The target is Type VII secretion protein EsxD from Mycobacteriaceae: MALLQVTPEMMRSTAQKIETALEHATVIANQYLANHEAMGAAWQGDGYMSSTNTAGKVQHGLVQATTYGNHLKDGLIKAAMMMEQHEMDASHSFSSFGAVST

The starting binder is an antibody Fv, numbered sequentially along each chain: VH: EVQLLESGGGLVQPGGSLRLSCAASGFNFSLYKMSWVRQAPGKGLEWVSSINADGSDTYYADSVKGRFTISRDNSKNTLYLQMNSLRAEDTAVYYCARMNYTDSSNPRYGTVWGQGTTVTVSS VL: QAVLTQPASLSASPGASASLTCTLRSGIIVGFKNIYWYQQKPGSPPQYLLRYYSDSIKQQGSGVPSRFSGSKDASANAGILLISGLQSEDEADYYCMIGQAGVRVFGGGTKLTVL

Folding the sequences together gives this model.
Amino acid sequence: MALLQVTPEMMRSTAQKIETALEHATVIANQYLANHEAMGAAWQGDGYMSSTNTAGKVQHGLVQATTYGNHLKDGLIKAAMMMEQHEMDASHSFSSFGAVST
Amino acid sequence: EVQLLESGGGLVQPGGSLRLSCAASGFNFSLYKMSWVRQAPGKGLEWVSSINADGSDTYYADSVKGRFTISRDNSKNTLYLQMNSLRAEDTAVYYCARMNYTDSSNPRYGTVWGQGTTVTVSS
Amino acid sequence: QAVLTQPASLSASPGASASLTCTLRSGIIVGFKNIYWYQQKPGSPPQYLLRYYSDSIKQQGSGVPSRFSGSKDASANAGILLISGLQSEDEADYYCMIGQAGVRVFGGGTKLTVL
Repeated sequence: MALLQVTPEMMRSTAQKIETALEHATVIANQYLANHEAMGAAWQGDGYMSSTNTAGKVQHGLVQATTYGNHLKDGLIKAAMMMEQHEMDASHSFSSFGAVST
Repeated sequence: EVQLLESGGGLVQPGGSLRLSCAASGFNFSLYKMSWVRQAPGKGLEWVSSINADGSDTYYADSVKGRFTISRDNSKNTLYLQMNSLRAEDTAVYYCARMNYTDSSNPRYGTVWGQGTTVTVSS
Repeated sequence: QAVLTQPASLSASPGASASLTCTLRSGIIVGFKNIYWYQQKPGSPPQYLLRYYSDSIKQQGSGVPSRFSGSKDASANAGILLISGLQSEDEADYYCMIGQAGVRVFGGGTKLTVL
């Protein structure tokens, strides 16, 4: 069994999956919050006010989750970019050294 | 330098088919999500389709679902758009795009657009 | 209803600031979204300007001057592109874009005129 290597390909792929997962989560949350708003047009009272407090907590929690997910996504892309640059710099140095040596 | 070069546009009758290609150079194509964006004459930008780096996930605008197929060949550094059942409203300039984050100090890794290829669907 | 709404045109004087808005449809909350901005001059492909999620999570495009910046107005449910110190070269069409479960949606664009 070969040891798993972390590669720029894996980092970018993971970042794309995080982006898609965050976008999907916001679709679900938007549907919930839109349904809650529609309930307000037809429903009033303490039950609605309690569900409004819960909807506000869901919205805040999702903003927090998407904030952490976007930090991770950006970090993975930056790490992939740094590895790609190091690989490219090593290739140029190798080619330049080879040309000068021969 | 990073370059994207589209080809395969042309004049086609309604109901016809075209296949667009986008040749990528100057970067490791296999690492990047790629997109097609179109612009009808005198109109705004419309995203058409995207494909992730390894080709495992594809996404389409509702206006093209079931008619267009995005694909990529990472061994040839080429992105494709197969367009079937073409309609007059598909007439546009089609751009290939690498849509990614950039380091502000290094343009090699930023978002890049091709120059576009023109598709005209007309009887 | 359009997912993203931008005013069709905006005019401002050289040296002034322009504030371009991108309003999200009811039911899509701006606080969850990365807002992407693009510039397009006649006869040219679009160019990426910047992406804004928050003041700590944002990205400036390669070679894009710092006088271009992004923000959000949560009460208006809108992303904002601010262009300060307007120059004649800033005259262009400006598009916003968001991602929605892998799908991308552009706004209709704003034509900025610098007079």

Every structure and every effect on binding described here is a computational prediction, and none has been measured.

Is a mutant combining VH N52H with VL F32N/I57Q/G99R worth making? Probably not; binding is predicted to fall sharply. In the starting design, VL F32 rests against target T26, Q59, L62 and V63, and VL I57 against target T67, N70 and H71. Both hydrophobic side chains become polar amides. Meanwhile, larger residues replace VH N52 and VL G99, which only graze target Q16 and E23, respectively. Lost packing and crowding are both plausible, but the mutant cannot be placed reliably on the target, and no single substitution can be blamed. The starting design remains the incumbent.

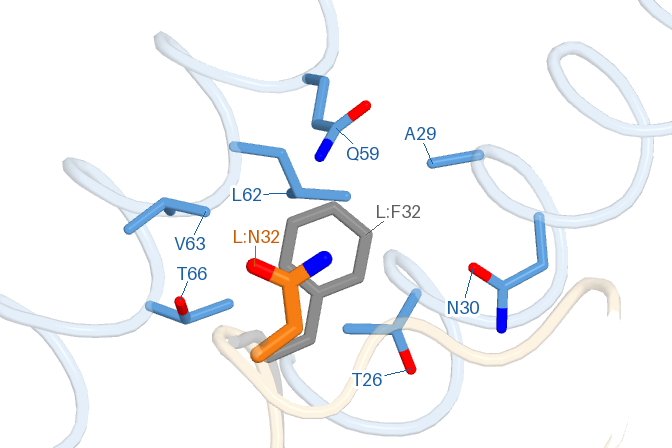
VL F32N, laid onto the earlier design's pose near target T26, Q59, L62 and V63, with the old side chain gray, the new one orange and target residues blue. Each close-up shows one of several predicted models, with close polar atoms joined by dashes; only those that persist from model to model count as bonds in the text.

Does VH L31G help or hurt? It is predicted to help. The leucine in CDR-H1 lies against target E9 and E84. Glycine gives up those contacts, but its backbone hydrogen-bonds to target R12. Elsewhere, VH N28 gains a hydrogen bond to target E9, VH K33 meets target Q16, and VL F32 reaches target N30. Removing a hydrophobic side chain from this charged patch may let the loop settle into better polar contacts. This mutant becomes the incumbent.

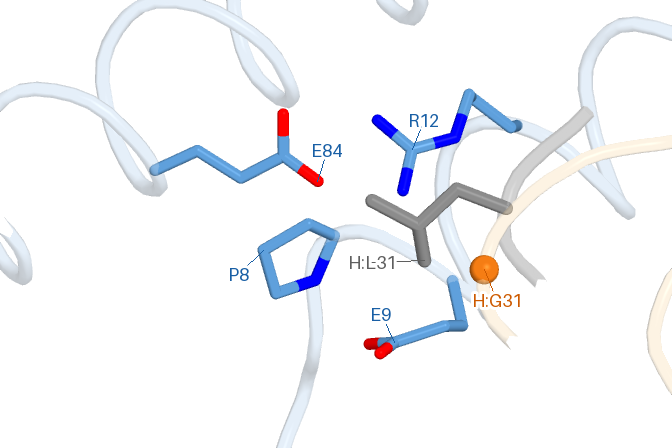
VH L31G beside target P8, E9, R12 and E84.

Is the interaction likely to be reinforced by VL G99S? No, it is predicted to be badly undermined. The CDR-L3 glycine hardly reaches target E23, whereas serine hydrogen-bonds to it. However, VL Y36 loses a hydrogen bond to target E19, and VL F32 and A101 lose their packing against target N30 and H24, respectively. The loop may have too little room to take a side chain here without shifting its neighbours, a cost that a new hydrogen bond need not repay. Glycine stays.

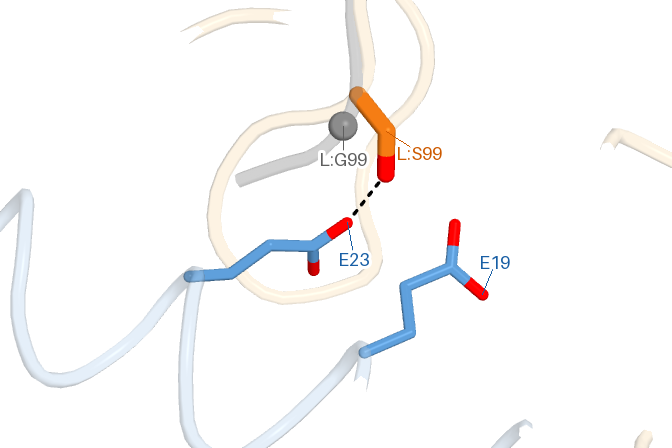
VL G99S beside target E19 and E23.

Is VH Y101R with VL Y53S/G102K/R104T an improvement over the incumbent? No, it is a large predicted step backward. In the incumbent, VL Y53 hydrogen-bonds to target V63, T66 and T67, the VL G102 backbone bonds to target E23, and VL R104 forms salt bridges with target E19 and E23. VH Y101 only brushes target I77. Serine has less reach than tyrosine, and threonine lacks arginine's charge, so important contacts may be lost. With no dependable pose for the mutant, that remains an inference, and the whole set is dropped.

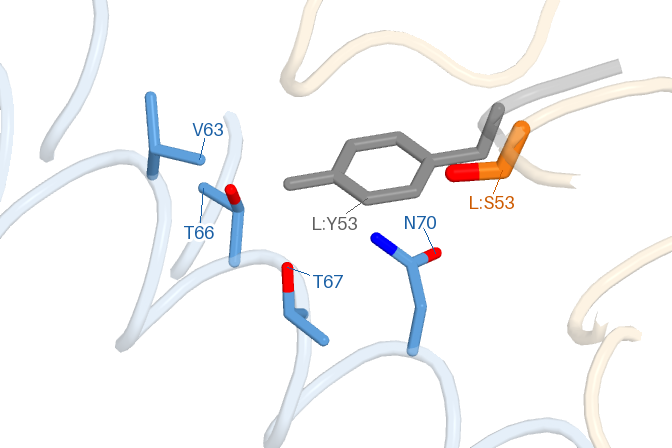
VL Y53S, laid onto the earlier design's pose near target V63, T66, T67 and N70.

What about VH Y59H: is it worth it? Probably not, as a steep loss of binding is expected. This CDR-H2 tyrosine makes only glancing contact with target Q16 and T20, and the histidine mutant has no trustworthy modelled position on the target. Such light contacts do not explain so large a loss. The tyrosine is kept.

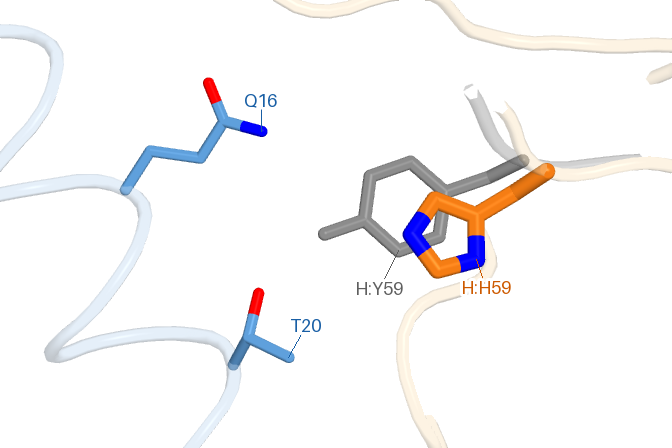
VH Y59H, laid onto the earlier design's pose near target Q16 and T20.

Does VL F32L help binding or hurt it? Neither, by prediction. The CDR-L1 phenylalanine spreads across target T26, N30, L33, Q59, L62 and V63, while leucine retains T26, L62 and V63. Covering the centre of this largely nonpolar patch seems to be enough, even without an aromatic ring. The incumbent keeps phenylalanine.

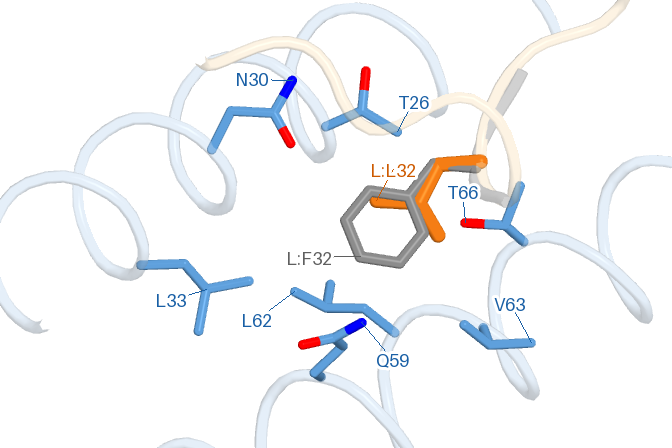
VL F32L among target T26, N30, L33, Q59, L62 and V63.

Is VL I57T likely to reinforce the interaction? No, it is expected to weaken it. The CDR-L2 isoleucine lies along target T67, N70 and H71. Threonine still touches N70 and hydrogen-bonds to H71, but no longer sits snugly against T67 or H71. Nonpolar bulk appears to be worth more here than the added bond, and isoleucine remains.

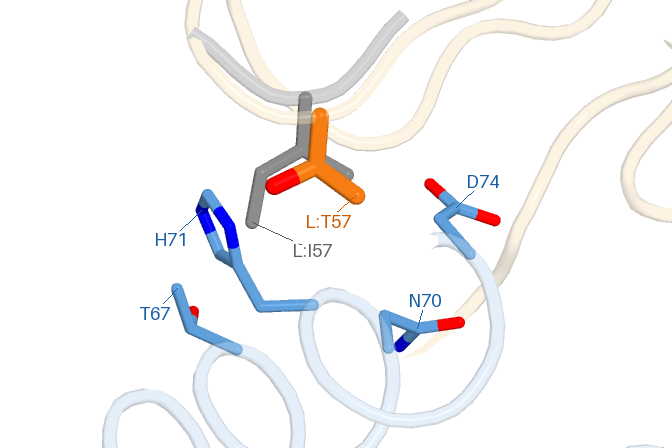
VL I57T beside target T67, N70, H71 and D74.

Does the VL K33E mutant improve on the incumbent? Yes, an improvement is predicted. The CDR-L1 lysine hydrogen-bonds to target T26, while glutamate only skims target T26 and N30. The VL I29 backbone gains a hydrogen bond to target N30, although the bonds from VH Y32 to target E84 and from VL Y36 to target E19 disappear. The loop may sit better, but this mixed exchange does not clearly explain the gain. The substitution is carried forward alongside VH L31G.

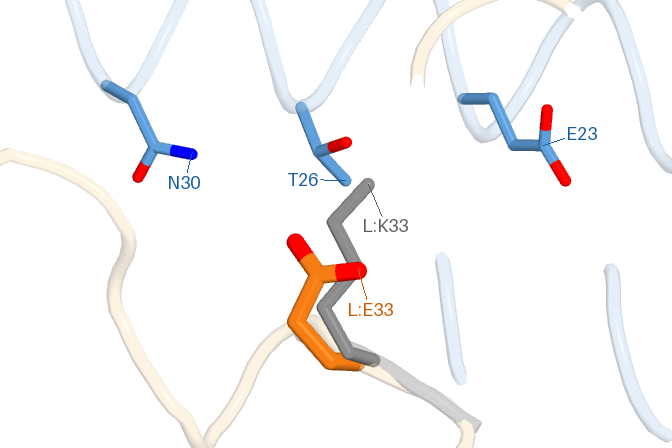
VL K33E beside target E23, T26 and N30.

Would VL Q100F be worth adding? Probably not; binding is predicted to fall. The CDR-L3 glutamine lightly touches target E23, T26 and V27, and phenylalanine merely grazes E23 and V27. The ring may add hydrophobic surface without finding anywhere to bury it, though these faint contacts tell us little. Glutamine stays.

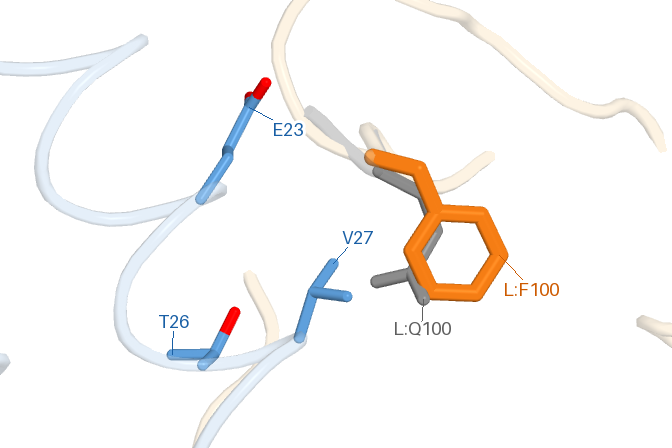
VL Q100F beside target E23, T26 and V27.

Is VH N106Q a help or a hindrance? Neither, since computed binding is about the same. The CDR-H3 asparagine sits at the fringe of target M81 and Q85, and glutamine just reaches Q85. Lengthening the amide side chain makes no substantial new contact, and the incumbent is unchanged.

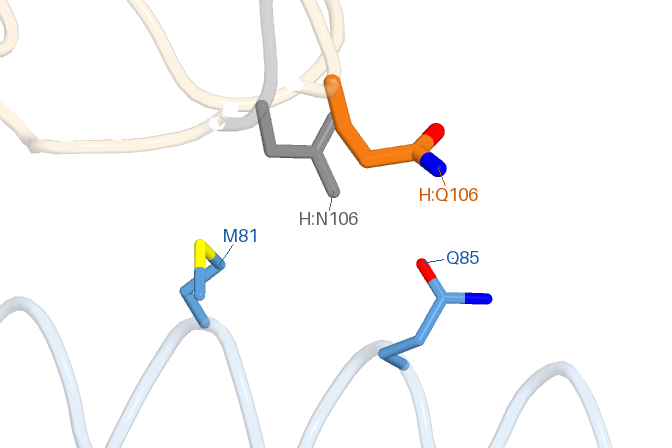
VH N106Q beside target M81 and Q85.

Should we expect VH R108S to strengthen the interaction? No, it is predicted to undermine it. This CDR-H3 arginine leans against target M88, whereas serine holds no lasting contact with the target. A new hydrogen bond from the VH A53 backbone to target Q16 apparently fails to compensate. Arginine offers a long packing surface as well as a charge, and that reach probably matters here. It is retained.

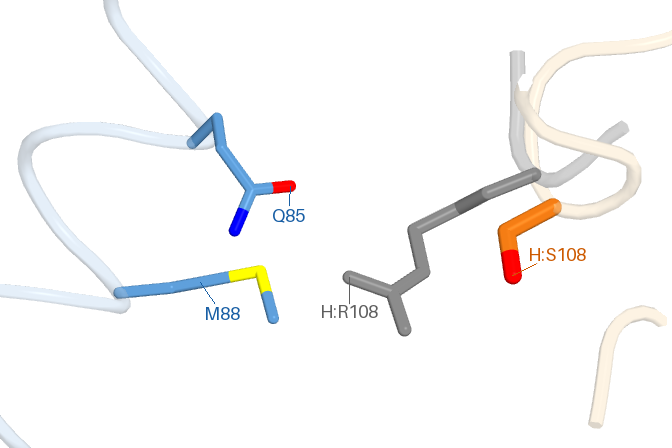
VH R108S beside target Q85 and M88.

Is VH Y101N with VL G27N/Y53R/I57L an advance on the incumbent? Yes, it is predicted to bind better. At VH position 101, tyrosine now lies against target R12 and I77, while asparagine meets target E19 instead. VL G27 only grazes target N30, and its replacement is similarly peripheral, near target N30 and A34.

In CDR-L2, VL R53 preserves the tyrosine's hydrogen bonds to target T66, T67 and the V63 backbone, along with its packing against T66. It gives up the backbone bond and packing at T67. VL L57 covers target T67, N70 and H71 just as isoleucine does, while elsewhere VL F32 loses target Q59. A long hydrogen-bond donor and a similar hydrophobic side chain seem to suit this helix, but no substitution can be credited alone. All four enter the incumbent.

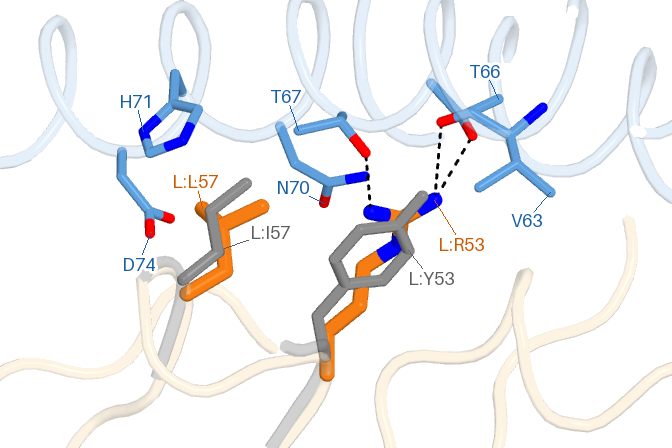
VL Y53R/I57L along target V63, T66, T67, N70, H71 and D74.

Is it worth combining VH S104R with VL F32V/R51K/L57P? Probably not; the predicted drop is large. VH S104 contacts target M81 and VL L57 covers target T67, N70 and H71, but neither replacement keeps a steady contact. VL V32 retains target L62 and V63 and adds T66, while losing T26, A29 and N30. In the framework, VL K51 preserves the arginine's salt bridge to target D74 but comes close to the like charge of target K73.

VL D55 gains contact with target T67, yet hydrogen bonds vanish from VL I29 to target N30 and from VL R53 to target V63 and T66. Proline may distort CDR-L2, although its effect cannot be separated from the others. The incumbent stands.

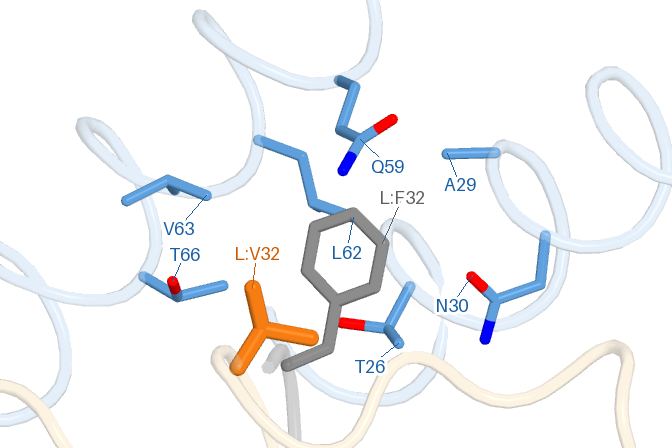
VL F32V among target T26, A29, N30, L62, V63 and T66.

Does VL R104F help or hurt? It hurts predicted binding. The CDR-L3 arginine forms salt bridges with target E19 and E23, while phenylalanine finds no stable partner. VH K33 also loses its salt bridge to target E19, and VL F32 leaves target N30, although VL Y36 regains its hydrogen bond to target E19. This acidic patch appears to need a positive charge that a neutral ring cannot supply. Arginine stays.

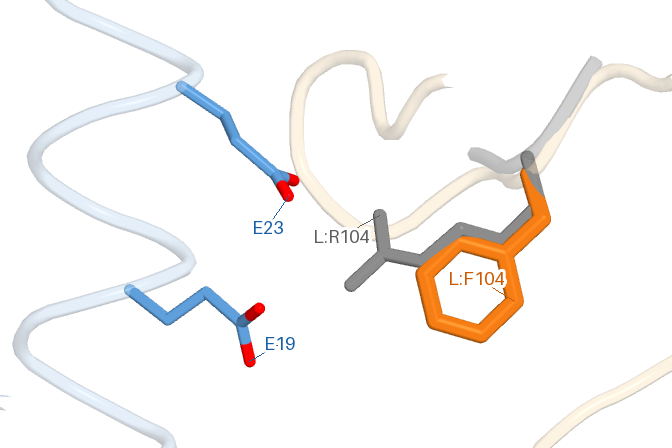
VL R104F beside target E19 and E23.

Is the interaction likely to be reinforced by VH N28Y/Y109V with VL N34D/Y36H? No, it is predicted to be greatly weakened. VH N28Y trades a hydrogen bond and packing at target E9 for contact with target E84. VH Y109V keeps target M81 but loses E84 and the hydrogen bonds to Q85. VL N34D exchanges a hydrogen bond to target N70 for faint contact with N70 and K73, and VL Y36H loses a light touch on target E19 and K73.

Although VH N106 gains target M81, VL F32 loses target N30, and VL R53 loses its bonds to target V63 and T67. The widespread loss of hydrogen bonds is a plausible cause, with no single substitution isolated. None is kept.

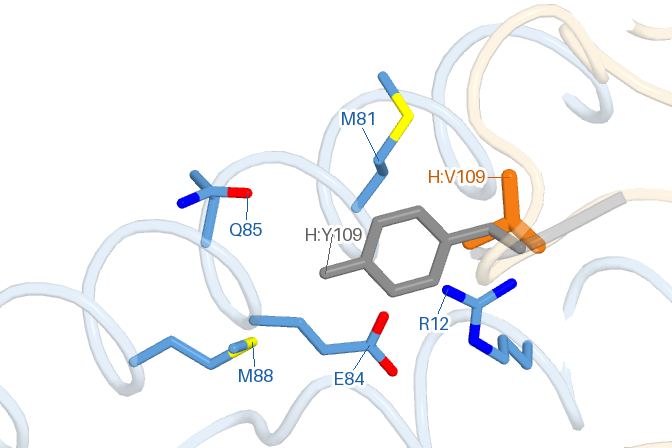
VH Y109V beside target M81, E84, Q85 and M88.

The best design overall thus carries VH L31G/Y101N and VL G27N/K33E/Y53R/I57L, and is predicted to bind far better than the start: VH: EVQLLESGGGLVQPGGSLRLSCAASGFNFSGYKMSWVRQAPGKGLEWVSSINADGSDTYYADSVKGRFTISRDNSKNTLYLQMNSLRAEDTAVYYCARMNNTDSSNPRYGTVWGQGTTVTVSS VL: QAVLTQPASLSASPGASASLTCTLRSNIIVGFENIYWYQQKPGSPPQYLLRYRSDSLKQQGSGVPSRFSGSKDASANAGILLISGLQSEDEADYYCMIGQAGVRVFGGGTKLTVL

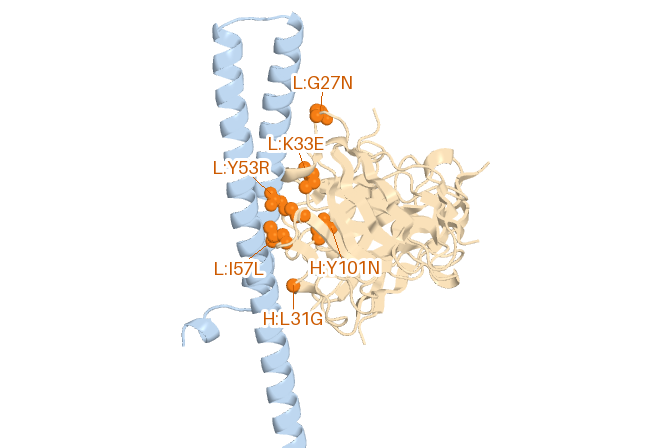
The whole final complex, with the target pale blue, the binder pale orange and the side chains that differ from the start as orange spheres.

What, then, does this helical face of EsxD want from a binder? The predictions favor positive side chains opposite its acidic residues: VL R104 at target E19 and E23, VH K33 at target E19, and VL R51 at target D74. They favor hydrophobic bulk at VL 32, where phenylalanine or leucine covers target T26, L62 and V63, and at VL 57, where isoleucine or leucine lies along target T67, N70 and H71. The better designs also keep a long hydrogen-bond donor at VL 53 for target T66 and T67, with VH R108 reaching target M88 and VH Y109 spanning target M81, E84 and Q85.

Around these contacts, the predictions prefer glycine at VH 31 and VL 99, glutamate over lysine at VL 33, and tyrosine over histidine at VH 59. They argue against removing the charge at VL 104, shortening VH 108, making VL 57 small and polar, or placing phenylalanine at VL 100. They also warn against adding a hydrogen bond at the expense of the surrounding fit.